# Fitting an antibody Fv to an acidic face of a cupredoxin

Carboxylates are comfortable in water, and a binder that covers them must repay the cost of stripping that water away. This site, on a cupredoxin family copper-binding protein from Alphaproteobacteria, sets a cluster of them beside a patch of phenylalanine, isoleucine, methionine and histidines. One antibody Fv has to meet both kinds of surface.

Target sequence: MAGADATAKIDNFTFEPATLTVKTGTTVTWINEDDIPHTVVATNKAFRSKALDTDDKFSFTFTTPGSYEYFCSLHPHMKATVVVQ

Starting design: VH: DVQLQESGPSLVKPSQTLSLTCSVTGDSISKGPWSWIRKFPGNRLEYMGYVYYPGFTSYNPSLKSRISITRDTSKNQYYLDLNSVTTEDTATYYCANGGGTYWGQGTLVTVSA VL: DIVLTQSPATLSVTPGNSVSLSCRASQSVKHYLHWYQQKSHESPRLLIKYTSTSLSGIPSRFSGSGSGTDFTLSINSVETEDFGMYFCQQRYGRLRTFGGGTKLEIK

Folding the sequences together gives this model.
């Protein structure tokens, strides 16, 4: 059976939603809708994207429950969380 | 409710610096980017650039040697400085939030000897 | 720079008729194309974001369509309050750019 899919957006220097709750096994795809590059980087180093230009995507599959704070390494005040249950 | 208001001189002499203030109420300028846009005679709009808290900027390359956009979060204001102006800089200047959903009323700045 | 070419430059219409305004980009902007209205002595007003998403409070007679390089703003049954300038804007490139505008005027 395929795992669940969820989408997060990067727009106006903001990760949307600020907290995304998913089930274990979910693949989350981030899309950069901003007209400047951003990154998606976990504070615990579980995932790290390359620079995402406009419309670029990054995906990660969450296989372990927990709370994953992440940020943009180019703009470190941009923060959000994925909660995996 | 978010409101933006431009203030500054309406007349600037060639070779001087055009300096404008945008005062923001109803939201913090530390949230998202804040922009300057101008409209020339003849209805041409030009995006000038933005500032993002804590101080990152992005400028129109055609203006990059002359433009500075800065902010003061304690006053909830951000600023435009455009150096070495000519009559071609005559325009109505607008401040706006990054998403373009809130705009100031605009202020006409004439550059004339 | 990504150049946006709007046509026609002026569009004369009798209220009640429907119109379409064109915006063409010099290169693909995917769906990152937005529409503004500006009436005389007013600030620009964002009508449509991301090609087809209407902002809150925008009358349903306004709709957007297109992708890539070719985009359309449609106004069903134009009302007298709709006359003014319409600008497209792209937010795909590093520099946001506007089209030259279409003036919508009474016939």
């Amino acid at each position: 059976m395929a795992g669940a899919d969820a989408t997060a957006k990067i727009d106006n220097f903001t990760f949307e939603p600020a907290t995304l709750t998913v089930k274990t096994g979910t693949t989350v795809t981030w899309i950069n809708e901003d007209d400047i590059p951003h990154t998606v980087v976990a504070t615990n180093k579980a995932f790290r994207s390359k620079a995402l230009d406009t419309d670029d995507k990054f995906s990660f599959t969450f296989t372990t429950p927990g709370s994953y704070e992440y940020f943009c390494s180019l703009h470190p005040h941009m923060k959000a969380t994925v909660v995996v249950q | 409710d978010v409101q933006l208001q431009e203030s500054g001189p309406s007349l600037v002499k060639p070779s001087q610096t055009l300096s404008l203030t945008c005062s923001v109420t109803g939201d913090s300028i530390s949230k998202g980017p804040w922009s300057w846009i101008r409209k020339f005679p003849g209805n041409r709009l030009e995006y000038m650039g933005y500032v993002y808290y804590p101080g990152f900027t992005s400028y129109n390359p055609s203006l990059k040697s002359r433009i500075s956009i800065t902010r003061d979060t304690s006053k909830n204001q951000y600023y435009l400085d455009l150096n070495s102006v000519t009559t071609e800089d005559t325009a109505t200047y607008y401040c706006a939030n990054g998403g373009g959903t809130y705009w100031g009323q605009g202020t006409l700045v004439t550059v004339s000897a | 720079d990504i150049v946006l070419t709007q046509s026609p430059a002026t569009l004369s219409v009798t209220p009640g008729n429907s119109v379409s305004l064109s915006c063409r980009a010099s290169q693909s902007v995917k769906h990152y194309l937005h529409w503004y209205q500006q009436k005389s002595h007013e600030s620009p007003r964002l009508l449509i974001k991301y090609t087809s998403t209407s902002l809150s409070g925008i009358p349903s007679r306004f709709s957007g369509s297109g992708s890539g390089t070719d985009f359309t703003l449609s106004i069903n049954s134009v009302e007298t309050e709709d006359f003014g300038m319409y600008f497209c804007q792209q937010r795909y490139g590093r520099l946001r750019t506007f089209g030259g505008g279409t003036k919508l005027e009474i016939k």

The structures and binding effects described here all come from prediction, not measurement. Numbering is sequential along each chain and follows no antibody scheme. Binder residues carry VH or VL, and all others belong to the target.

## Trial 1: VH P33N

VH P33, in CDR-H1, rests against target N12 and F13. Prediction places VH P33N below the running best, here the starting design. The asparagine keeps F13 but gives up N12, while VH Y52 picks up H75. The lost contact, or the loss of proline's rigidity, may be the cost.

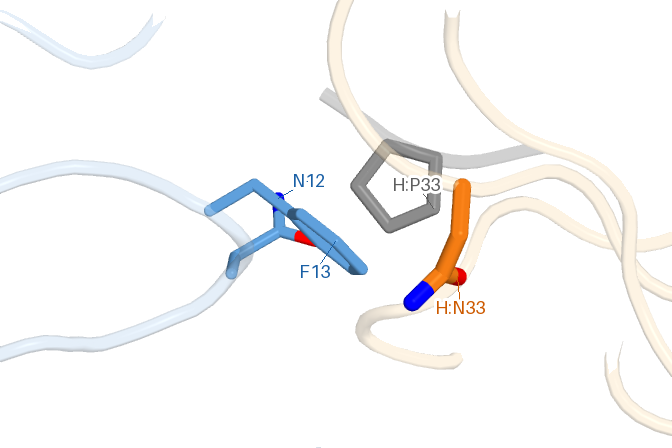
VH P33N beside target N12 and F13, with the old side chain gray, the new one orange and target residues blue. Only one of the repeated predictions is pictured each time, with dashes for its possible hydrogen bonds; a bond that most other predictions lack is treated as absent in the text.

## Trial 2: VH Y50F

VH Y50, in CDR-H2, lies against target F13. In terms of predicted binding, VH Y50F improves on the running best and is carried forward. The ring now meets I36 as well. Without its hydroxyl, it probably suits these two nonpolar neighbors better.

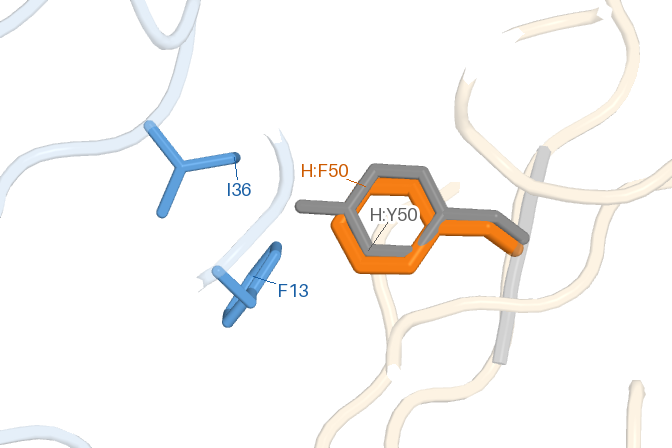
VH Y50F beside target F13 and I36.

## Trial 3: VH P33N and VL H31R

VH P33 touches target N12 and F13, while VL H31, in CDR-L1, only grazes E33 and D55. The modeled complex suggests that the pair tightens binding, and both replacements are kept.

VL R31 forms salt bridges with E33 and D55. VH N33 touches just F13, and VL Y92 loses a backbone hydrogen bond to T54. Since VH P33N alone fares worse in trial 1, the likely source of the gain is arginine, which is longer than histidine and more reliably charged.

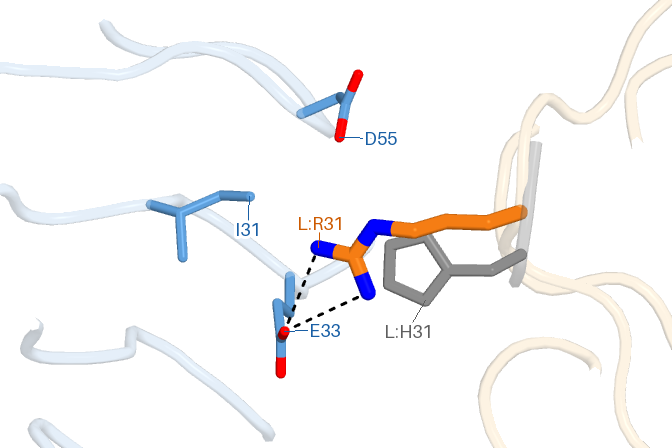
VL H31R beside target I31, E33 and D55.

## Trial 4: VL K30R

VL K30, in CDR-L1, lies along target D55 and forms a salt bridge with it. Following VL K30R, predicted binding is about the same, so lysine stays. Arginine keeps the bridge without the close fit, and contact with H75 passes from VH F56 to VH Y52. Either positive side chain seems to serve.

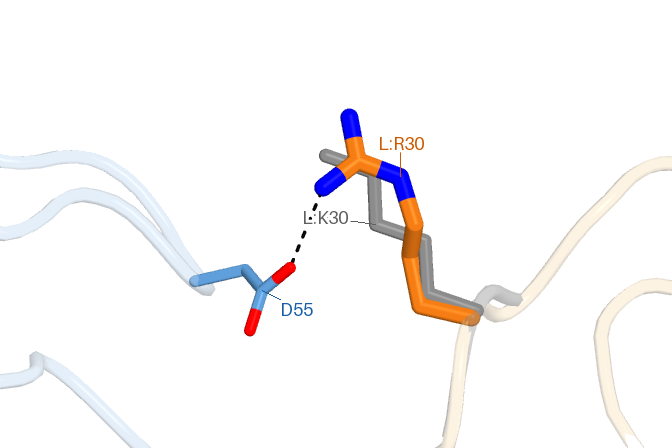
VL K30R beside target D55.

## Trial 5: VH Y52P and VL Y50F

VH Y52, in CDR-H2, covers target F13 and M78. VL Y50, in CDR-L2, hydrogen-bonds to D11 and leans on E33. The binder with both replacements is a far weaker predicted hit than the running best.

The model cannot place it reliably, so no contacts explain the drop. Proline removes an aromatic ring and may distort the loop, and phenylalanine lacks the hydroxyl for D11. Either could contribute.

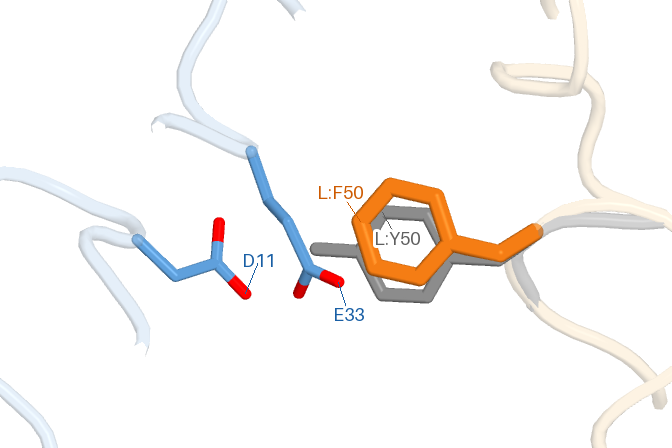
VL Y50F, laid onto the earlier design's pose, beside target D11 and E33.

## Trial 6: VH G98S and VL G93K

VH G98, in CDR-H3, just brushes target N12, as VL G93, in CDR-L3, does D35. Prediction puts the pair below the running best.

The serine finds no lasting partner, and the lysine meets D53 without a salt bridge. VH N33 gains a hydrogen bond to N12 and VH Y52 reaches H75, but VH P54 leaves H77 and VH F56 leaves F13 and H75. Added bulk at either glycine may shift the Fv.

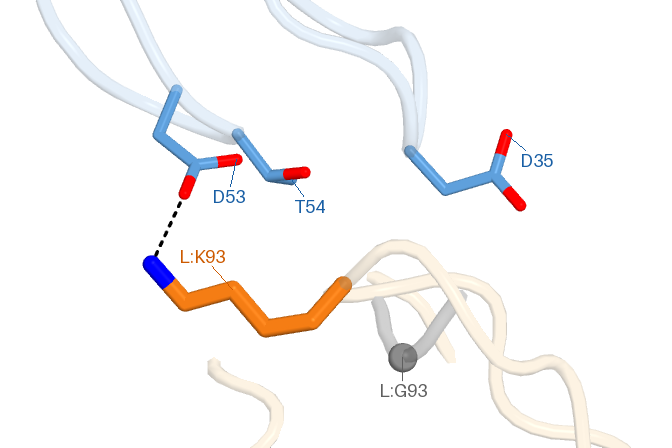
VL G93K beside target D35, D53 and T54.

## Trial 7: VL Y50F and VL G93V

VL Y50 hydrogen-bonds to target D11 and touches E33, while VL G93 skims D35. For predicted binding, this pair is a step backward from the running best.

Phenylalanine touches both D11 and E33 but loses the hydrogen bond, and valine still only skims D35. Contacts across VH reshuffle, with VH F50 and VH F56 both leaving F13. The missing hydroxyl is a plausible cause, though the lost glycine could matter equally.

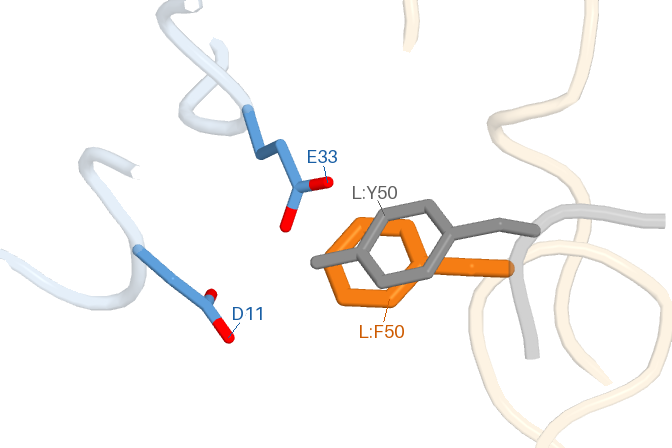
VL Y50F beside target D11 and E33.

## Trial 8: VH N33A and VH F50Y

VH N33 touches target F13, and VH F50 touches F13 and I36. The model suggests that these replacements loosen binding relative to the running best.

Both positions keep their partners, and the restored tyrosine adds a hydrogen bond to D35. VH Y52 gains H75, but VH P54 loses H77 and VH F56 loses F13. A new hydrogen bond need not repay the cost of burying polar groups. That reading agrees with trial 2, although the alanine may share the blame.

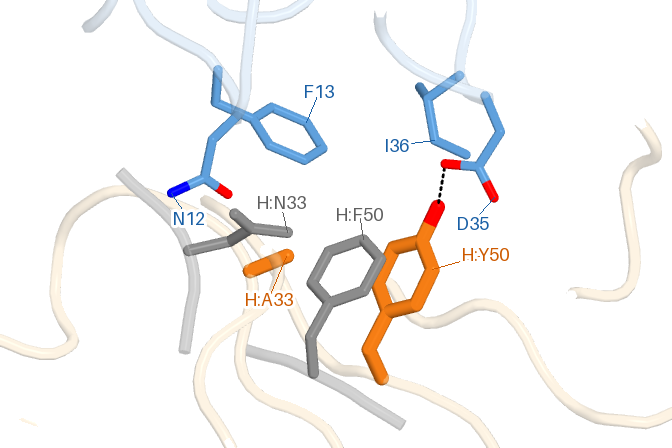
VH F50Y and VH N33A beside target N12, F13, D35 and I36.

## Trial 9: VL R31Q

VL R31 forms salt bridges with target E33 and D55. Following VL R31Q, the complex shows impaired predicted binding. Glutamine hardly reaches D55, and both bridges vanish, though VL Y92 regains its backbone hydrogen bond to T54. A long polar side chain apparently cannot stand in for a charged one here.

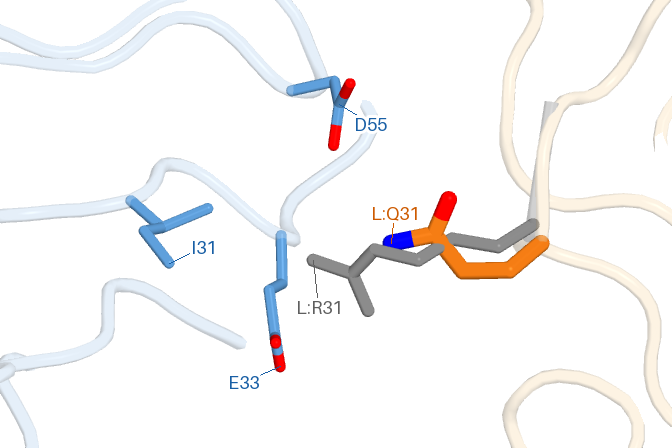
VL R31Q beside target I31, E33 and D55.

## Trial 10: VL R94Q

VL R94, in CDR-L3, lies against target P37 and forms a salt bridge with D53. The binder with VL R94Q is predicted to be a far weaker hit than the running best. Glutamine holds no stable contact, and the VH contacts rearrange as in trial 6. This arginine probably helps anchor the orientation of the whole Fv.

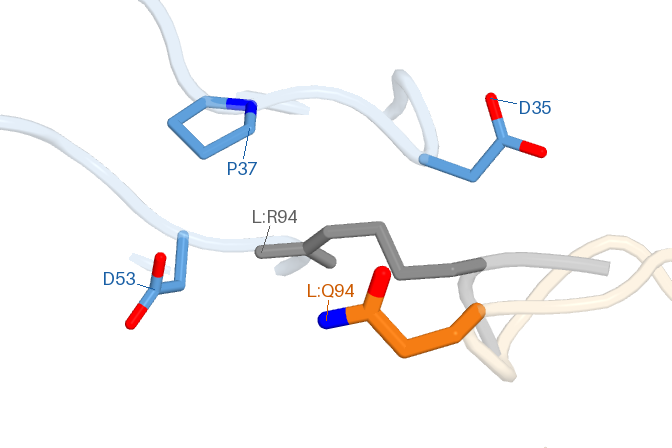
VL R94Q beside target D35, P37 and D53.

## Trial 11: VH Y52V and VL R31N

VH Y52 spans target F13 and M78, while VL R31 pairs with E33 and D55. The computed ranking places this variant far below the running best.

Valine keeps only F13, and the new asparagine has no steady partner, although VH N33 gains a backbone hydrogen bond to N12. Both side chains seem too short, and a positive charge is gone too. Their separate costs are unknown.

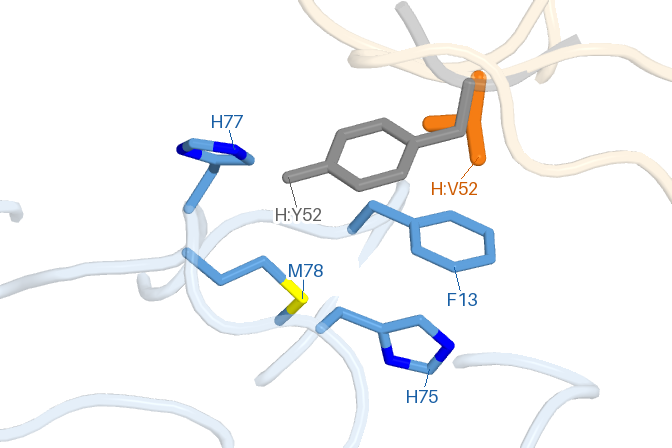
VH Y52V beside target F13, H75, H77 and M78.

## Trial 12: VH G98D and VL Y92R

VH G98 sits at the edge of target N12, and VL Y92, in CDR-L3, rests on T54. In predicted binding, the pair is a large step backward from the running best. No trustworthy arrangement emerges, so contacts offer no explanation. The acidic target may repel the aspartate, or the tyrosine ring may be missed.

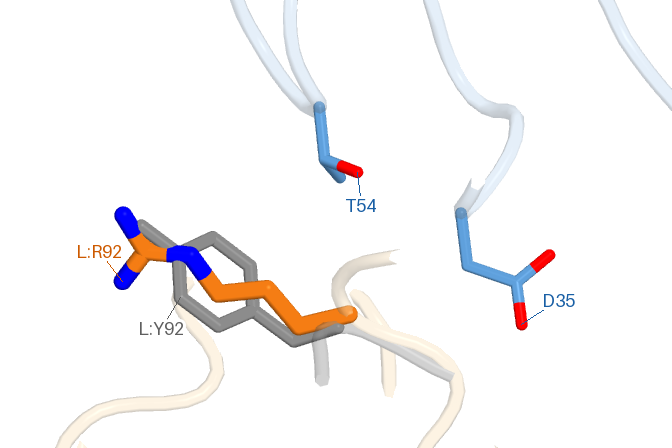
VL Y92R, laid onto the earlier design's pose, beside target D35 and T54.

## Trial 13: VL T53E and VL R91K

VL T53, in CDR-L2, has no regular partner, and VL R91, in CDR-L3, makes only glancing contact with target D35 and T54. The modeled complex suggests tighter binding than the running best, and both replacements are carried forward.

VL K91 forms salt bridges with D11 and D34, hydrogen-bonds to N12 and lies against D35. VL E53 sits near E33, a like charge. Lysine's compact ammonium group may fit where arginine's broad guanidinium does not, but neither replacement is tested alone, so the credit stays with the pair.

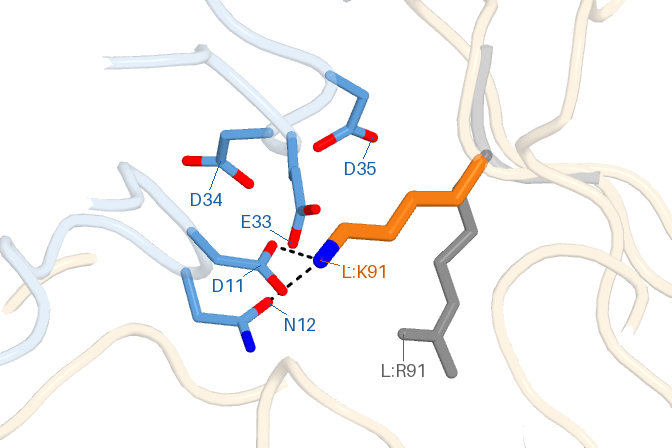
VL R91K beside target D11, N12, E33, D34 and D35.

## Trial 14: VH N33A

VH N33 now touches target N12 and F13, and its backbone hydrogen-bonds to that of N12. Following VH N33A, modeled binding is impaired.

Alanine keeps F13 and a backbone hydrogen bond but no longer fits closely against N12. VL K91 loses its links to N12 and D34, and VH Y52 loses M78. In this setting, asparagine appears to support a polar network involving both chains.

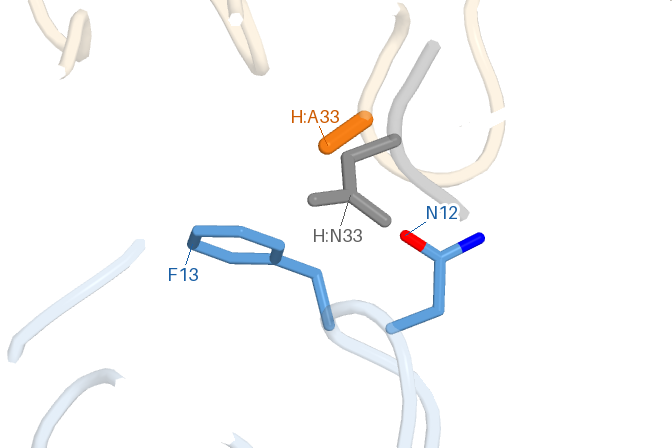
VH N33A beside target N12 and F13.

## Trial 15: VH G98L and VL Y50N

VH G98 lightly touches target N12, while VL Y50 hydrogen-bonds to D11 and rests on E33. With both replaced, the binder is a far weaker predicted hit than the running best.

Leucine reaches N12 and F13, asparagine hydrogen-bonds to E33 instead of D11, and VL K49 gains a salt bridge to D11. However, VH N33 trades its close fit against N12 for a hydrogen bond, VH F50 loses I36 and VH Y52 loses M78. Crowding by leucine or loss of the tyrosine may outweigh the new contacts.

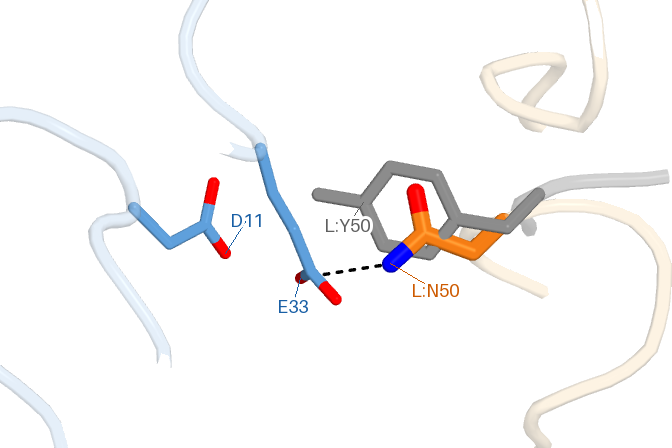
VL Y50N beside target D11 and E33.

## The final design

The best design comes from trial 13 and is predicted to bind far better than the start. It carries VH P33N, VH Y50F, VL H31R, VL T53E and VL R91K, and its interface is modeled with confidence.

Final design: VH: DVQLQESGPSLVKPSQTLSLTCSVTGDSISKGNWSWIRKFPGNRLEYMGFVYYPGFTSYNPSLKSRISITRDTSKNQYYLDLNSVTTEDTATYYCANGGGTYWGQGTLVTVSA VL: DIVLTQSPATLSVTPGNSVSLSCRASQSVKRYLHWYQQKSHESPRLLIKYTSESLSGIPSRFSGSGSGTDFTLSINSVETEDFGMYFCQQKYGRLRTFGGGTKLEIK

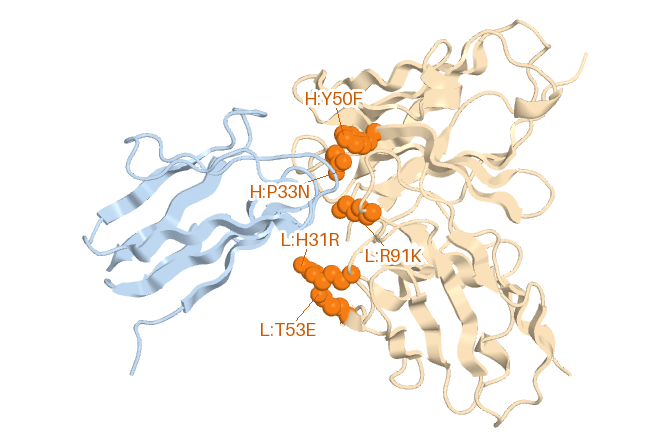
The whole final complex, with the target pale blue, the binder pale orange and side chains that differ from the start as orange spheres.

## What this target wants

On the acidic side, the predictions favor positive charges that reach specific carboxylates: VL R31 for E33 and D55, VL R94 for D53, and lysine or arginine at VL 30 for D55. VL K91 bridges D11 and D34, though it is tested only alongside VL E53. VL R96 and VL Y32 engage D35 and D55, respectively, but are never varied.

Around target F13, the predictions favor aromatic rings, with phenylalanine at VH 50 and probably tyrosine at VH 52. Asparagine outperforms alanine at VH 33 in the final setting, and paired trials suggest keeping the VL Y50 hydroxyl for D11.

They disfavor neutralizing VL R31 or VL R94. Every variant that replaces VH G98 or VL G93 also fares worse, though always with a second replacement. Above all, a new contact should be weighed against those it displaces elsewhere in the interface.